Changes to a minibinder against a RelE/ParE family toxin

The target is a type II toxin-antitoxin system RelE/ParE family toxin.

Target sequence: MTYQVRYEREAQKALKKMDKFQAKVILNWIEKKLVGTDDPRRYGKGLTANKSGYWRYRVGAYRIIADISEQEVTILILSIGHRSEVYK

Starting binder: MDIDLLQSILSNMEDTLELLLAAVEKDPGDKELKKIAEDHKGAFFDFSGMVSKVIQEDYKRENQ

Co-folded model of the target and the binder:
């Protein structure tokens, strides 16, 4: 069972607004680590504090929030944020 | 350098930071706890910046 990756509208907006080189670095990481994976939880951690069931990945100073669906076999990227936006 | 290990360390530091910030919120008069949380936040920011640079350099080597 191999997962596909999809991007929610807010994640797409974040990628378009950030530095283009950084966006390429983040997209490359997702492609190498998440696209086609059979273990979408190999990296990152669950978000237990807000009880959403969402998953968190990191690419350096950036946090990626995802919704992992076993039914759809899909990692849905919900948001991508820089640490300064997440922790003011 | 093992990027996956660095990312795992960052993820753990973020978890600790979130717990420290939650603890400060529950006891906002505790100045020692607040300082510890702010120091940890600084270390997390510094280390995440370093890891960003390592990942960027790895990307450049792969794509040059």
């Amino acid at each position: 069972m191999t997962y596909q990756v999809r991007y929610e509208r807010e994640a797409q907006k974040a990628l378009k607004k950030m530095d283009k080189f950084q966006a390429k670095v983040i997209l490359n990481w997702i492609e190498k680590k998440l696209v086609g994976t059979d273990d979408p939880r190999r990296y990152g951690k669950g978000l237990t504090a807000n009880k959403s069931g969402y998953w968190r990945y990191r690419v350096g100073a950036y946090r990626i929030i995802a919704d992992i669906s076993e039914q759809e076999v899909t990692i849905l990227i919900l948001s991508i944020g820089h640490r300064s936006e997440v922790y003011k | 350098m093992d990027i996956d290990l660095l990312q795992s360390i960052l993820s753990n530091m973020e978890d600790t930071l979130e717990l420290l910030l939650a603890a400060v919120e529950k006891d906002p008069g505790d100045k020692e706890l607040k300082k510890i949380a702010e120091d940890h936040k600084g270390a997390f920011f510094d280390f995440s910046g370093m890891v960003s640079k390592v990942i960027q350099e790895d990307y450049k080597r792969e794509n040059q």

Every structure and binding effect described here comes from computation, and none from measurement.

1. Lys31→Glu and Lys60→Leu, both in the binder's second helix, give a candidate whose predicted binding is about equal to that of the parent, the best design so far. Position 31 has no lasting contact with the target in either form. Leu60 rests against target Phe21 as the lysine's hydrocarbon stem does. Neither change is kept.

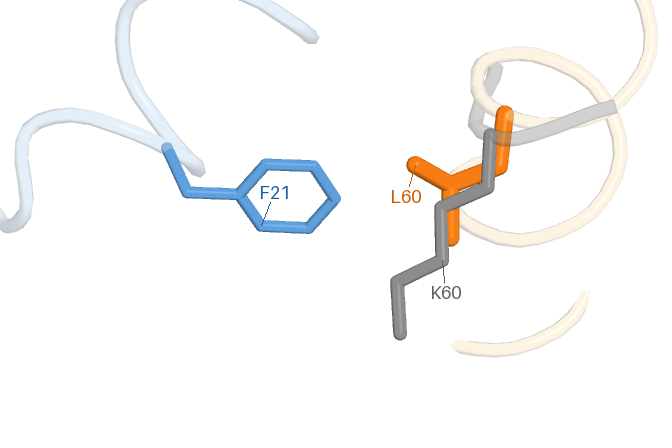
Lys60→Leu beside target Phe21, with the old side chain gray, the new one orange and target residues blue. Throughout, dashed lines are the polar contacts of just the one model drawn; the text counts only contacts that most of the models share.

2. With Asp4→Lys and Asp15→Glu in the first helix, the candidate is a far poorer predicted binder. In the parent, Asp4 forms a salt bridge with target Lys33, and Asp15 pairs with target Lys45 and Arg56. The candidate cannot be placed reliably on the target. Putting a positive charge beside Lys33 is a plausible cause, though lengthening the acid at position 15 may also contribute.

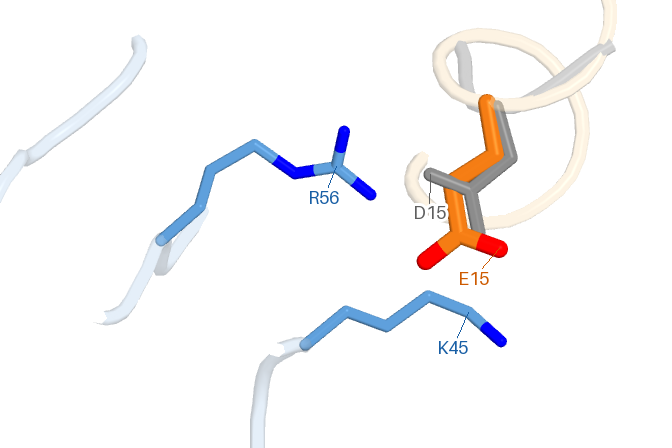
Asp15→Glu near target Lys45 and Arg56, with the candidate overlaid on the parent's pose.

3. Gln7→Glu, in the first helix, also makes a far poorer predicted binder. The glutamine hydrogen-bonds to the backbone of target Arg58 and Gly60. Glutamate keeps only the Gly60 bond, and binder Ser11 loses its bonds to target Arg56. An amide can donate hydrogen bonds while a carboxylate cannot, which may explain why an acid suits this site badly despite the arginines nearby.

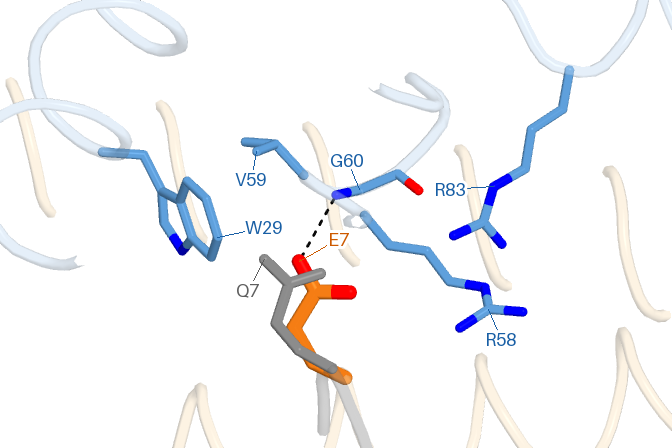
Gln7→Glu with target Trp29, Arg58, Val59, Gly60 and Arg83.

4. The candidate carrying Asp4→Glu and Ser52→Trp is a better predicted binder and becomes the parent. In the second helix, Ser52 offers only a hydrogen bond to the backbone of target Ala61. Tryptophan replaces it with broad packing against target Gln22, Val25, Ile26 and the stretch from Val59 to Tyr62. Glu4 gives up the salt bridge to target Lys33 but lies along that side chain, stays against Tyr43 and reaches Trp29 with a hydrogen bond. Covering a largely nonpolar patch with an indole ring is an attractive explanation, but the two contributions are not separated.

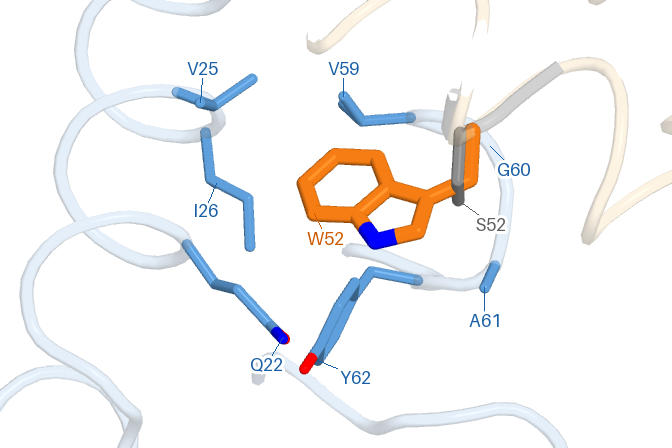
Ser52→Trp among target Gln22, Val25, Ile26, Val59, Gly60, Ala61 and Tyr62.

5. Leu10→Ala, in the first helix, yields a better predicted binder and is carried forward. The leucine lies against target Arg58 and Gly60, whereas alanine only grazes Arg58. Other binder residues gain: Gln7 now meets Arg58, Phe44 meets target Arg83, and the Phe45 backbone hydrogen-bonds to Arg83. Binder Glu18 loses its salt bridge to target Arg56. Removing bulk may let the helices settle more favorably, so a side chain that touches the target is not necessarily helping.

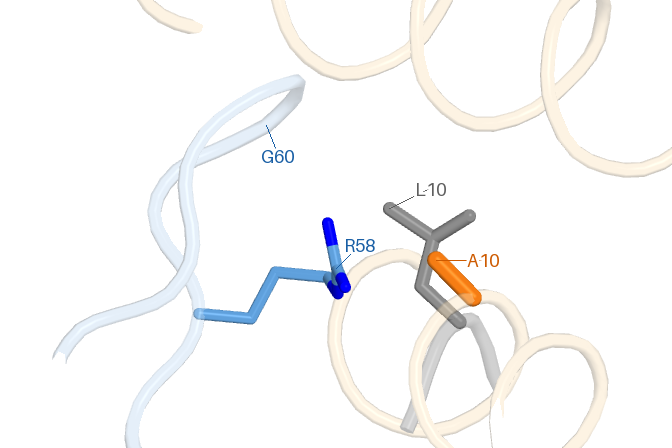
Leu10→Ala beside target Arg58 and Gly60.

6. After Glu4→Ile, the candidate is a poorer predicted binder. Isoleucine still touches target Tyr43 but loses the packing against Trp29 and Lys33, along with the hydrogen bond to Trp29. A branched hydrocarbon seems ill suited to a site that offers polar partners, and the parent keeps its glutamate.

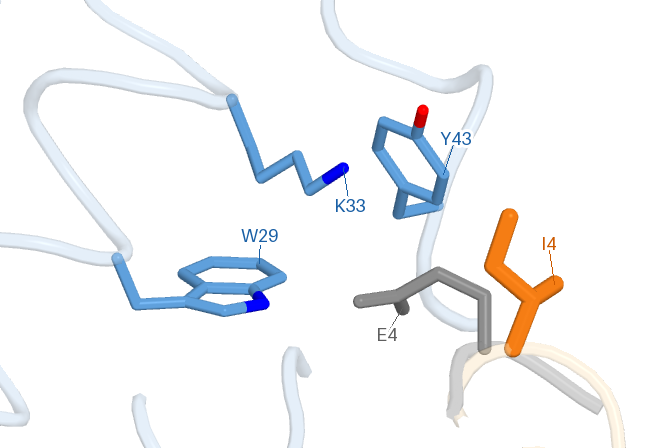
Glu4→Ile near target Trp29, Lys33 and Tyr43.

7. Phe45→Leu with Lys60→Arg, both in the second helix, produces a poorer predicted binder. Arg60 preserves the contact with target Phe21. Leu45 stays against target Arg83 and Ser84, but no longer reaches Tyr87, and its backbone loses the bond to Arg83. Binder Ser48 also releases Arg83. The missing aromatic ring is the likelier cause, although the changes are tested only together.

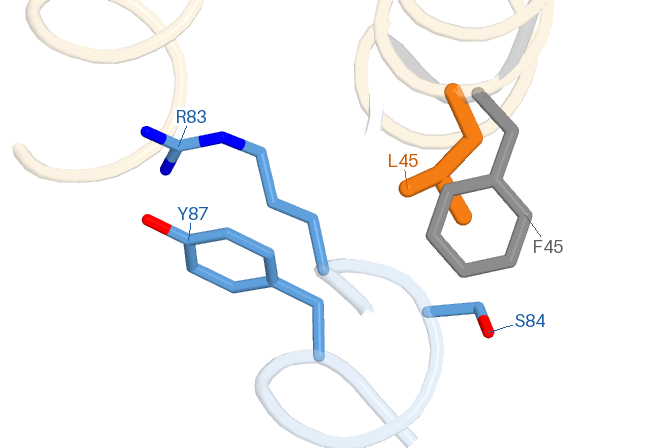
Phe45→Leu with target Arg83, Ser84 and Tyr87.

8. Combining Leu17→Tyr in the first helix with Ser48→Asp in the second gives a poorer predicted binder. Tyr17 sits against target Tyr87, as the leucine does. Asp48 trades the serine's hydrogen bond to target Arg83 for salt bridges with Arg58, Arg63 and Arg83, while binder Glu4 loses hold of target Trp29 and Lys33. The new ion pairs may not repay the cost of stripping water from a charge, or the larger tyrosine may disturb the fit.

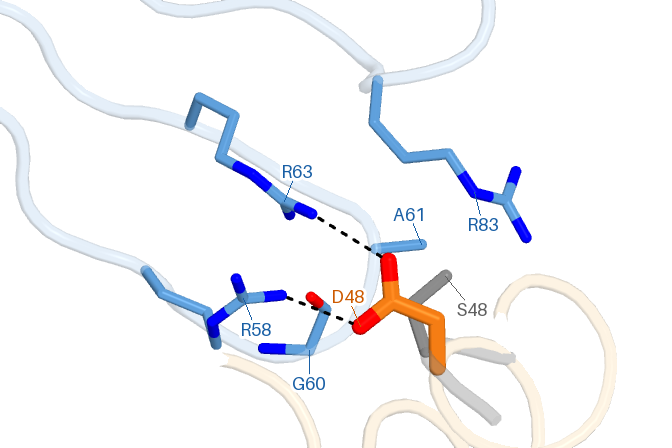
Ser48→Asp among target Arg58, Gly60, Ala61, Arg63 and Arg83.

9. Lys60→Leu alone leaves predicted binding essentially unchanged. Both side chains lie against target Phe21, and the other contacts hold. The positive charge appears dispensable here, but leucine offers no advantage and is not adopted.

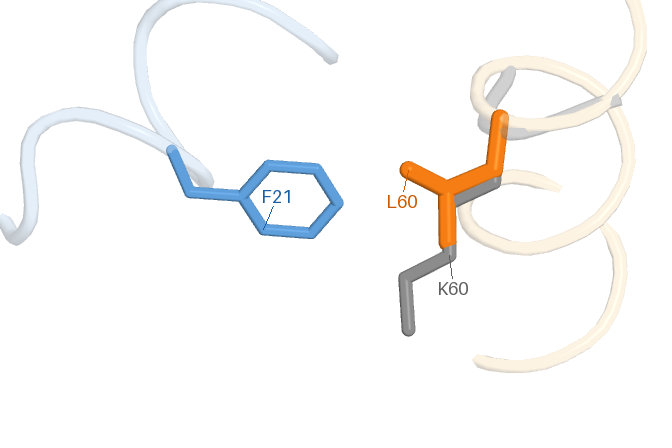
Lys60→Leu against target Phe21.

10. A far poorer predicted binder results from Phe44→Met and Glu62→Asp in the second helix. Asp62 maintains the salt bridge to target Lys32. Phe44 spans target Arg58, Arg83 and Tyr87, but methionine misses Arg58, and binder Glu14 and Glu18 lose their salt bridges to target Arg56 and Arg63, respectively. A flat ring may organize this arginine cluster better than a flexible chain, though an effect of the shorter acid cannot be excluded.

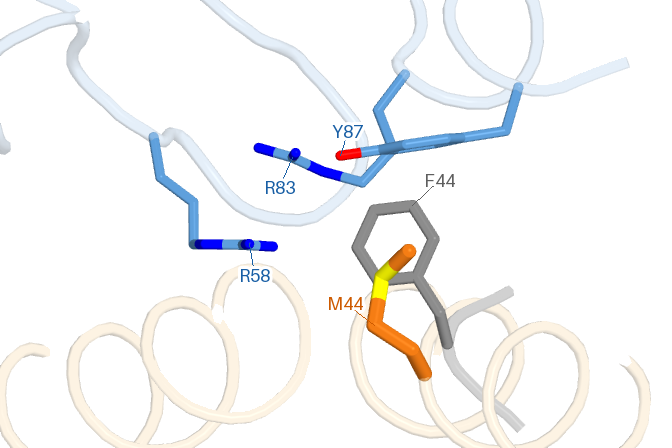
Phe44→Met with target Arg58, Arg83 and Tyr87.

11. Gln7→Leu together with Lys41→Glu makes a far poorer predicted binder. No dependable arrangement with the target emerges, so only the parent's contacts can guide interpretation. Leucine cannot reproduce the glutamine's hydrogen bonds to the backbone of target Arg58 and Gly60. In the second helix, glutamate reverses the charge of a lysine that leans on target Tyr87 and bonds to the Lys88 backbone. Either change could be responsible.

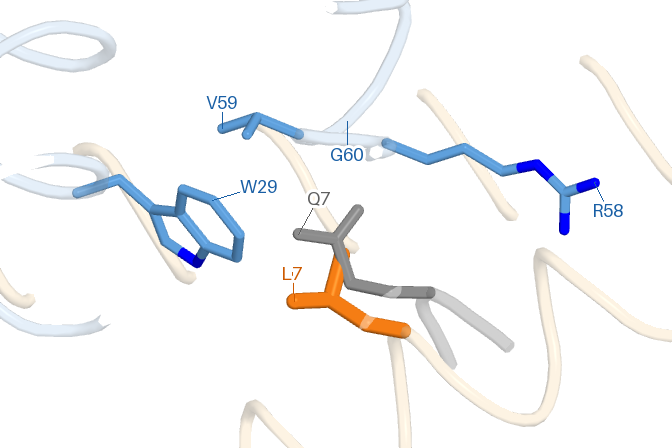
Gln7→Leu near target Trp29, Arg58, Val59 and Gly60.

12. With Leu21→Ile in the first helix, the candidate is neither a better nor a poorer predicted binder. Both isomers contact target Tyr87, suggesting that this nonpolar contact tolerates a shift in branching. The parent is retained.

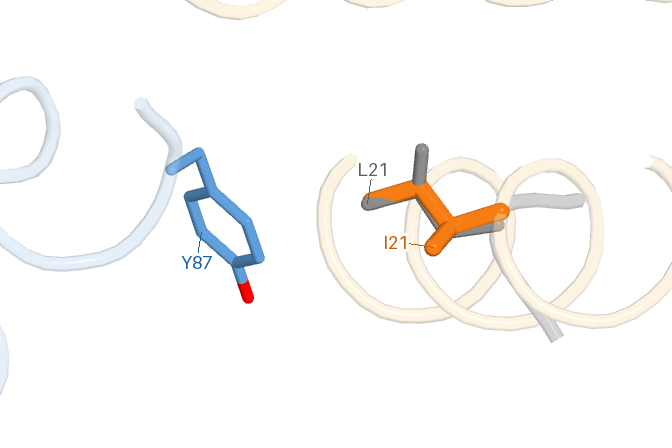
Leu21→Ile beside target Tyr87.

13. Tyr59→Asp and Glu62→Tyr, near the end of the second helix, give a far poorer predicted binder. Binder Tyr59 covers target Phe21, Lys24, Val25 and Asn28. Aspartate abandons that surface and takes over the salt bridge to target Lys32, while the binder's new Tyr62 lies against Asn28 and Lys32. The pair still supplies a ring and an acid, but moving the ring away from Phe21 and Val25 probably sacrifices useful nonpolar packing.

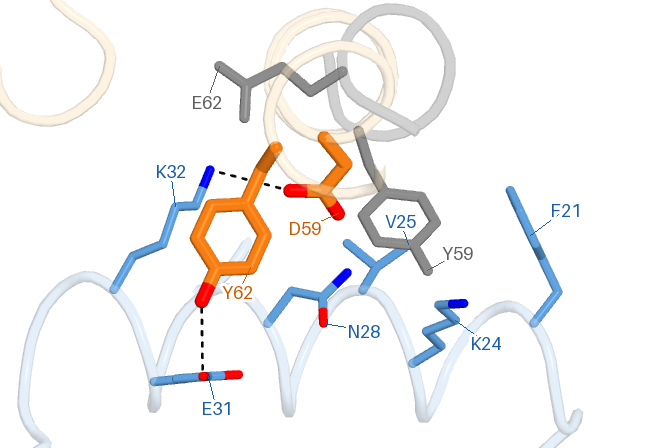
Tyr59→Asp and Glu62→Tyr with target Phe21, Lys24, Val25, Asn28, Glu31 and Lys32.

14. The candidate with Gln7→Asn and Asn12→Glu, both in the first helix, is a better predicted binder and replaces the parent. The shorter amide of Asn7 keeps the hydrogen bonds to the backbone of target Arg58 and Gly60, though it no longer touches Val59. Glu12 turns a hydrogen bond with target Lys45 into a salt bridge, and binder Ser48 gains a backbone-to-backbone bond with target Ala61. Better charge pairing and a closer backbone fit may both help, and neither change can be credited alone.

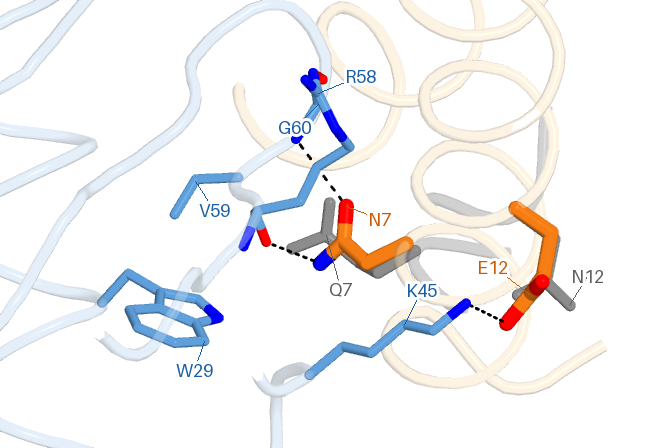
Gln7→Asn and Asn12→Glu with target Trp29, Lys45, Arg58, Val59 and Gly60.

15. Glu14→Tyr paired with Tyr59→Thr yields a far poorer predicted binder. Its position on the target is too uncertain to interpret. In the parent's first helix, Glu14 forms salt bridges with target Arg56, Arg58 and Arg63 and hydrogen-bonds to Tyr87, a network that a bulky neutral ring is unlikely to sustain. Threonine, meanwhile, is probably too small to cover the patch around target Phe21 and Val25. Two anchors seem to be lost at once.

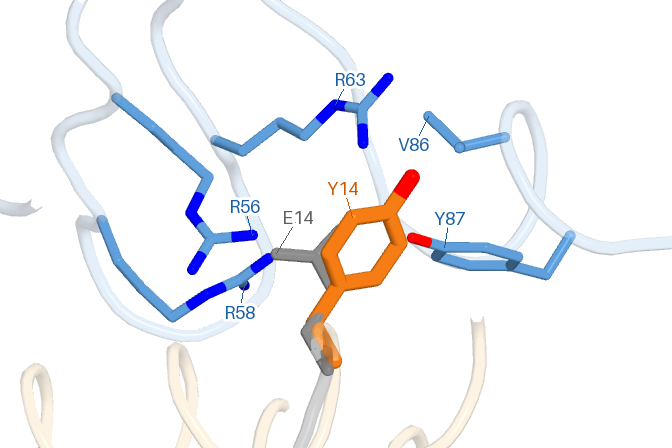
Glu14→Tyr near target Arg56, Arg58, Arg63, Val86 and Tyr87, with the candidate overlaid on the parent's pose.

16. With Lys41→Asp and Gln56→Tyr in the second helix, the candidate is a far poorer predicted binder. Asp41 pairs with target Arg83, giving up the lysine's contacts with Tyr87 and the Lys88 backbone. Binder Glu14 and Glu18 lose their hydrogen bonds to Tyr87, and Leu17 loses its packing there. Tyr56 keeps the glutamine's contact with target Val25 but not with Phe21. The loosened grip on Tyr87 may matter most, although the changes are not separated.

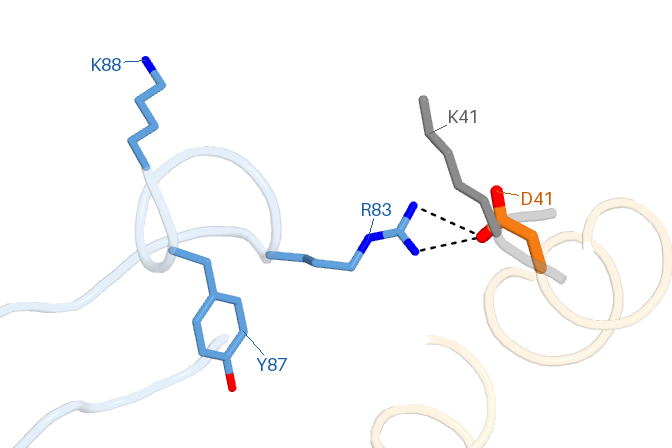
Lys41→Asp with target Arg83, Tyr87 and Lys88.

17. Glu4→Gln and Gln56→Met give a comparable predicted binder and are not kept. Gln4 retains only target Tyr43, while Met56 preserves the packing against target Phe21 and Val25, and binder Trp52 gains a hydrogen bond to target Gln22. Gln4 loses the same contacts as Ile4 in candidate 6, so those contacts alone do not explain the differing outcomes. Polarity may suffice at position 4, or the methionine may compensate.

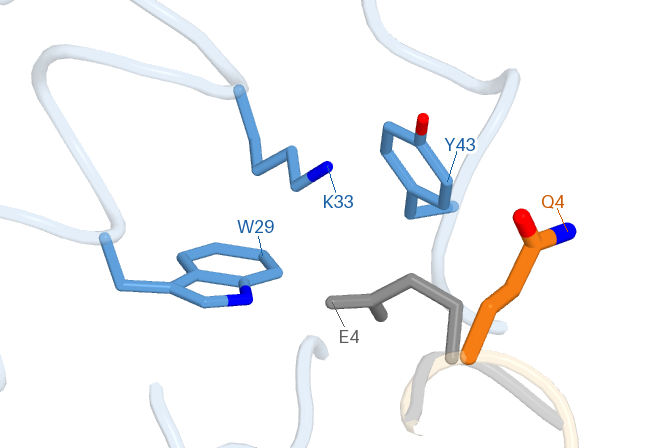
Glu4→Gln near target Trp29, Lys33 and Tyr43.

18. Glu4→Asp with Ser11→Asp, both in the first helix, leaves predicted binding about the same, and the parent stands. Asp4 exchanges the contact with target Trp29 for a salt bridge to Lys33. Asp11 replaces a backbone hydrogen bond to target Arg56 with salt bridges to Arg56 and Arg58. However, binder Glu14 switches from Arg56 to target Arg83, and Glu18 releases target Arg63. The added acid seems to redistribute the ion pairs without a net benefit.

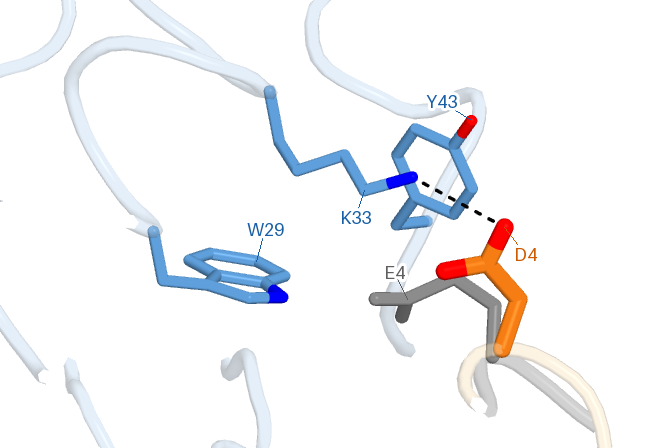
Glu4→Asp near target Trp29, Lys33 and Tyr43.

The best design is candidate 14, which carries Asp4→Glu, Gln7→Asn, Leu10→Ala, Asn12→Glu and Ser52→Trp. It is a far better predicted binder than the starting design, and its interface is modelled with confidence.

Final binder: MDIELLNSIASEMEDTLELLLAAVEKDPGDKELKKIAEDHKGAFFDFSGMVWKVIQEDYKRENQ

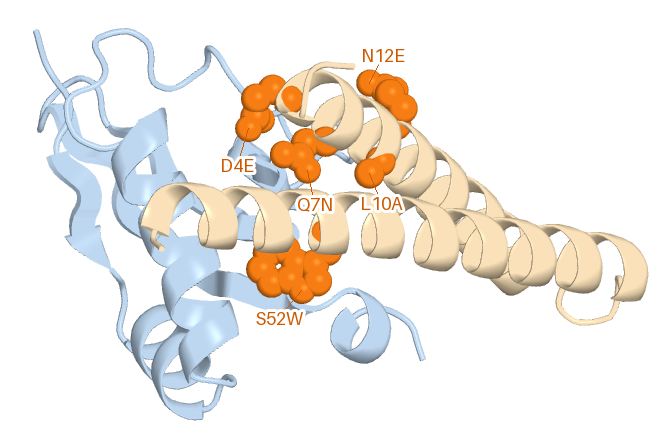
The final complex, with the target pale blue, the binder pale orange and the side chains that differ from the start shown as orange spheres.

Against this target, the predictions favor acids at binder positions 12, 14, 15 and 18, facing target Lys45, Arg56, Arg58 and Arg63, and another at 62 for Lys32. They favor a neutral amide at 7 to bond with the target backbone, a small residue at 10, and a polar residue such as glutamate at 4. In the second helix, Trp52 and Tyr59 cover the nonpolar surface around target Val25, while Phe44, Phe45 and Lys41 hold the region around Arg83 and Tyr87. Positions 21 and 60 tolerate the nonpolar alternatives tried.

The predictions disfavor glutamate at 7 and isoleucine at 4. On evidence from paired changes only, they also argue against lysine at 4, an acid at 41, and removing the charge at 14 or the rings at 44, 45 and 59. Although the target's surface is rich in positive charge, extra acids at 11 and 48, each tried with a second change, bring no predicted gain: where a charge sits appears to matter more than how many salt bridges it makes.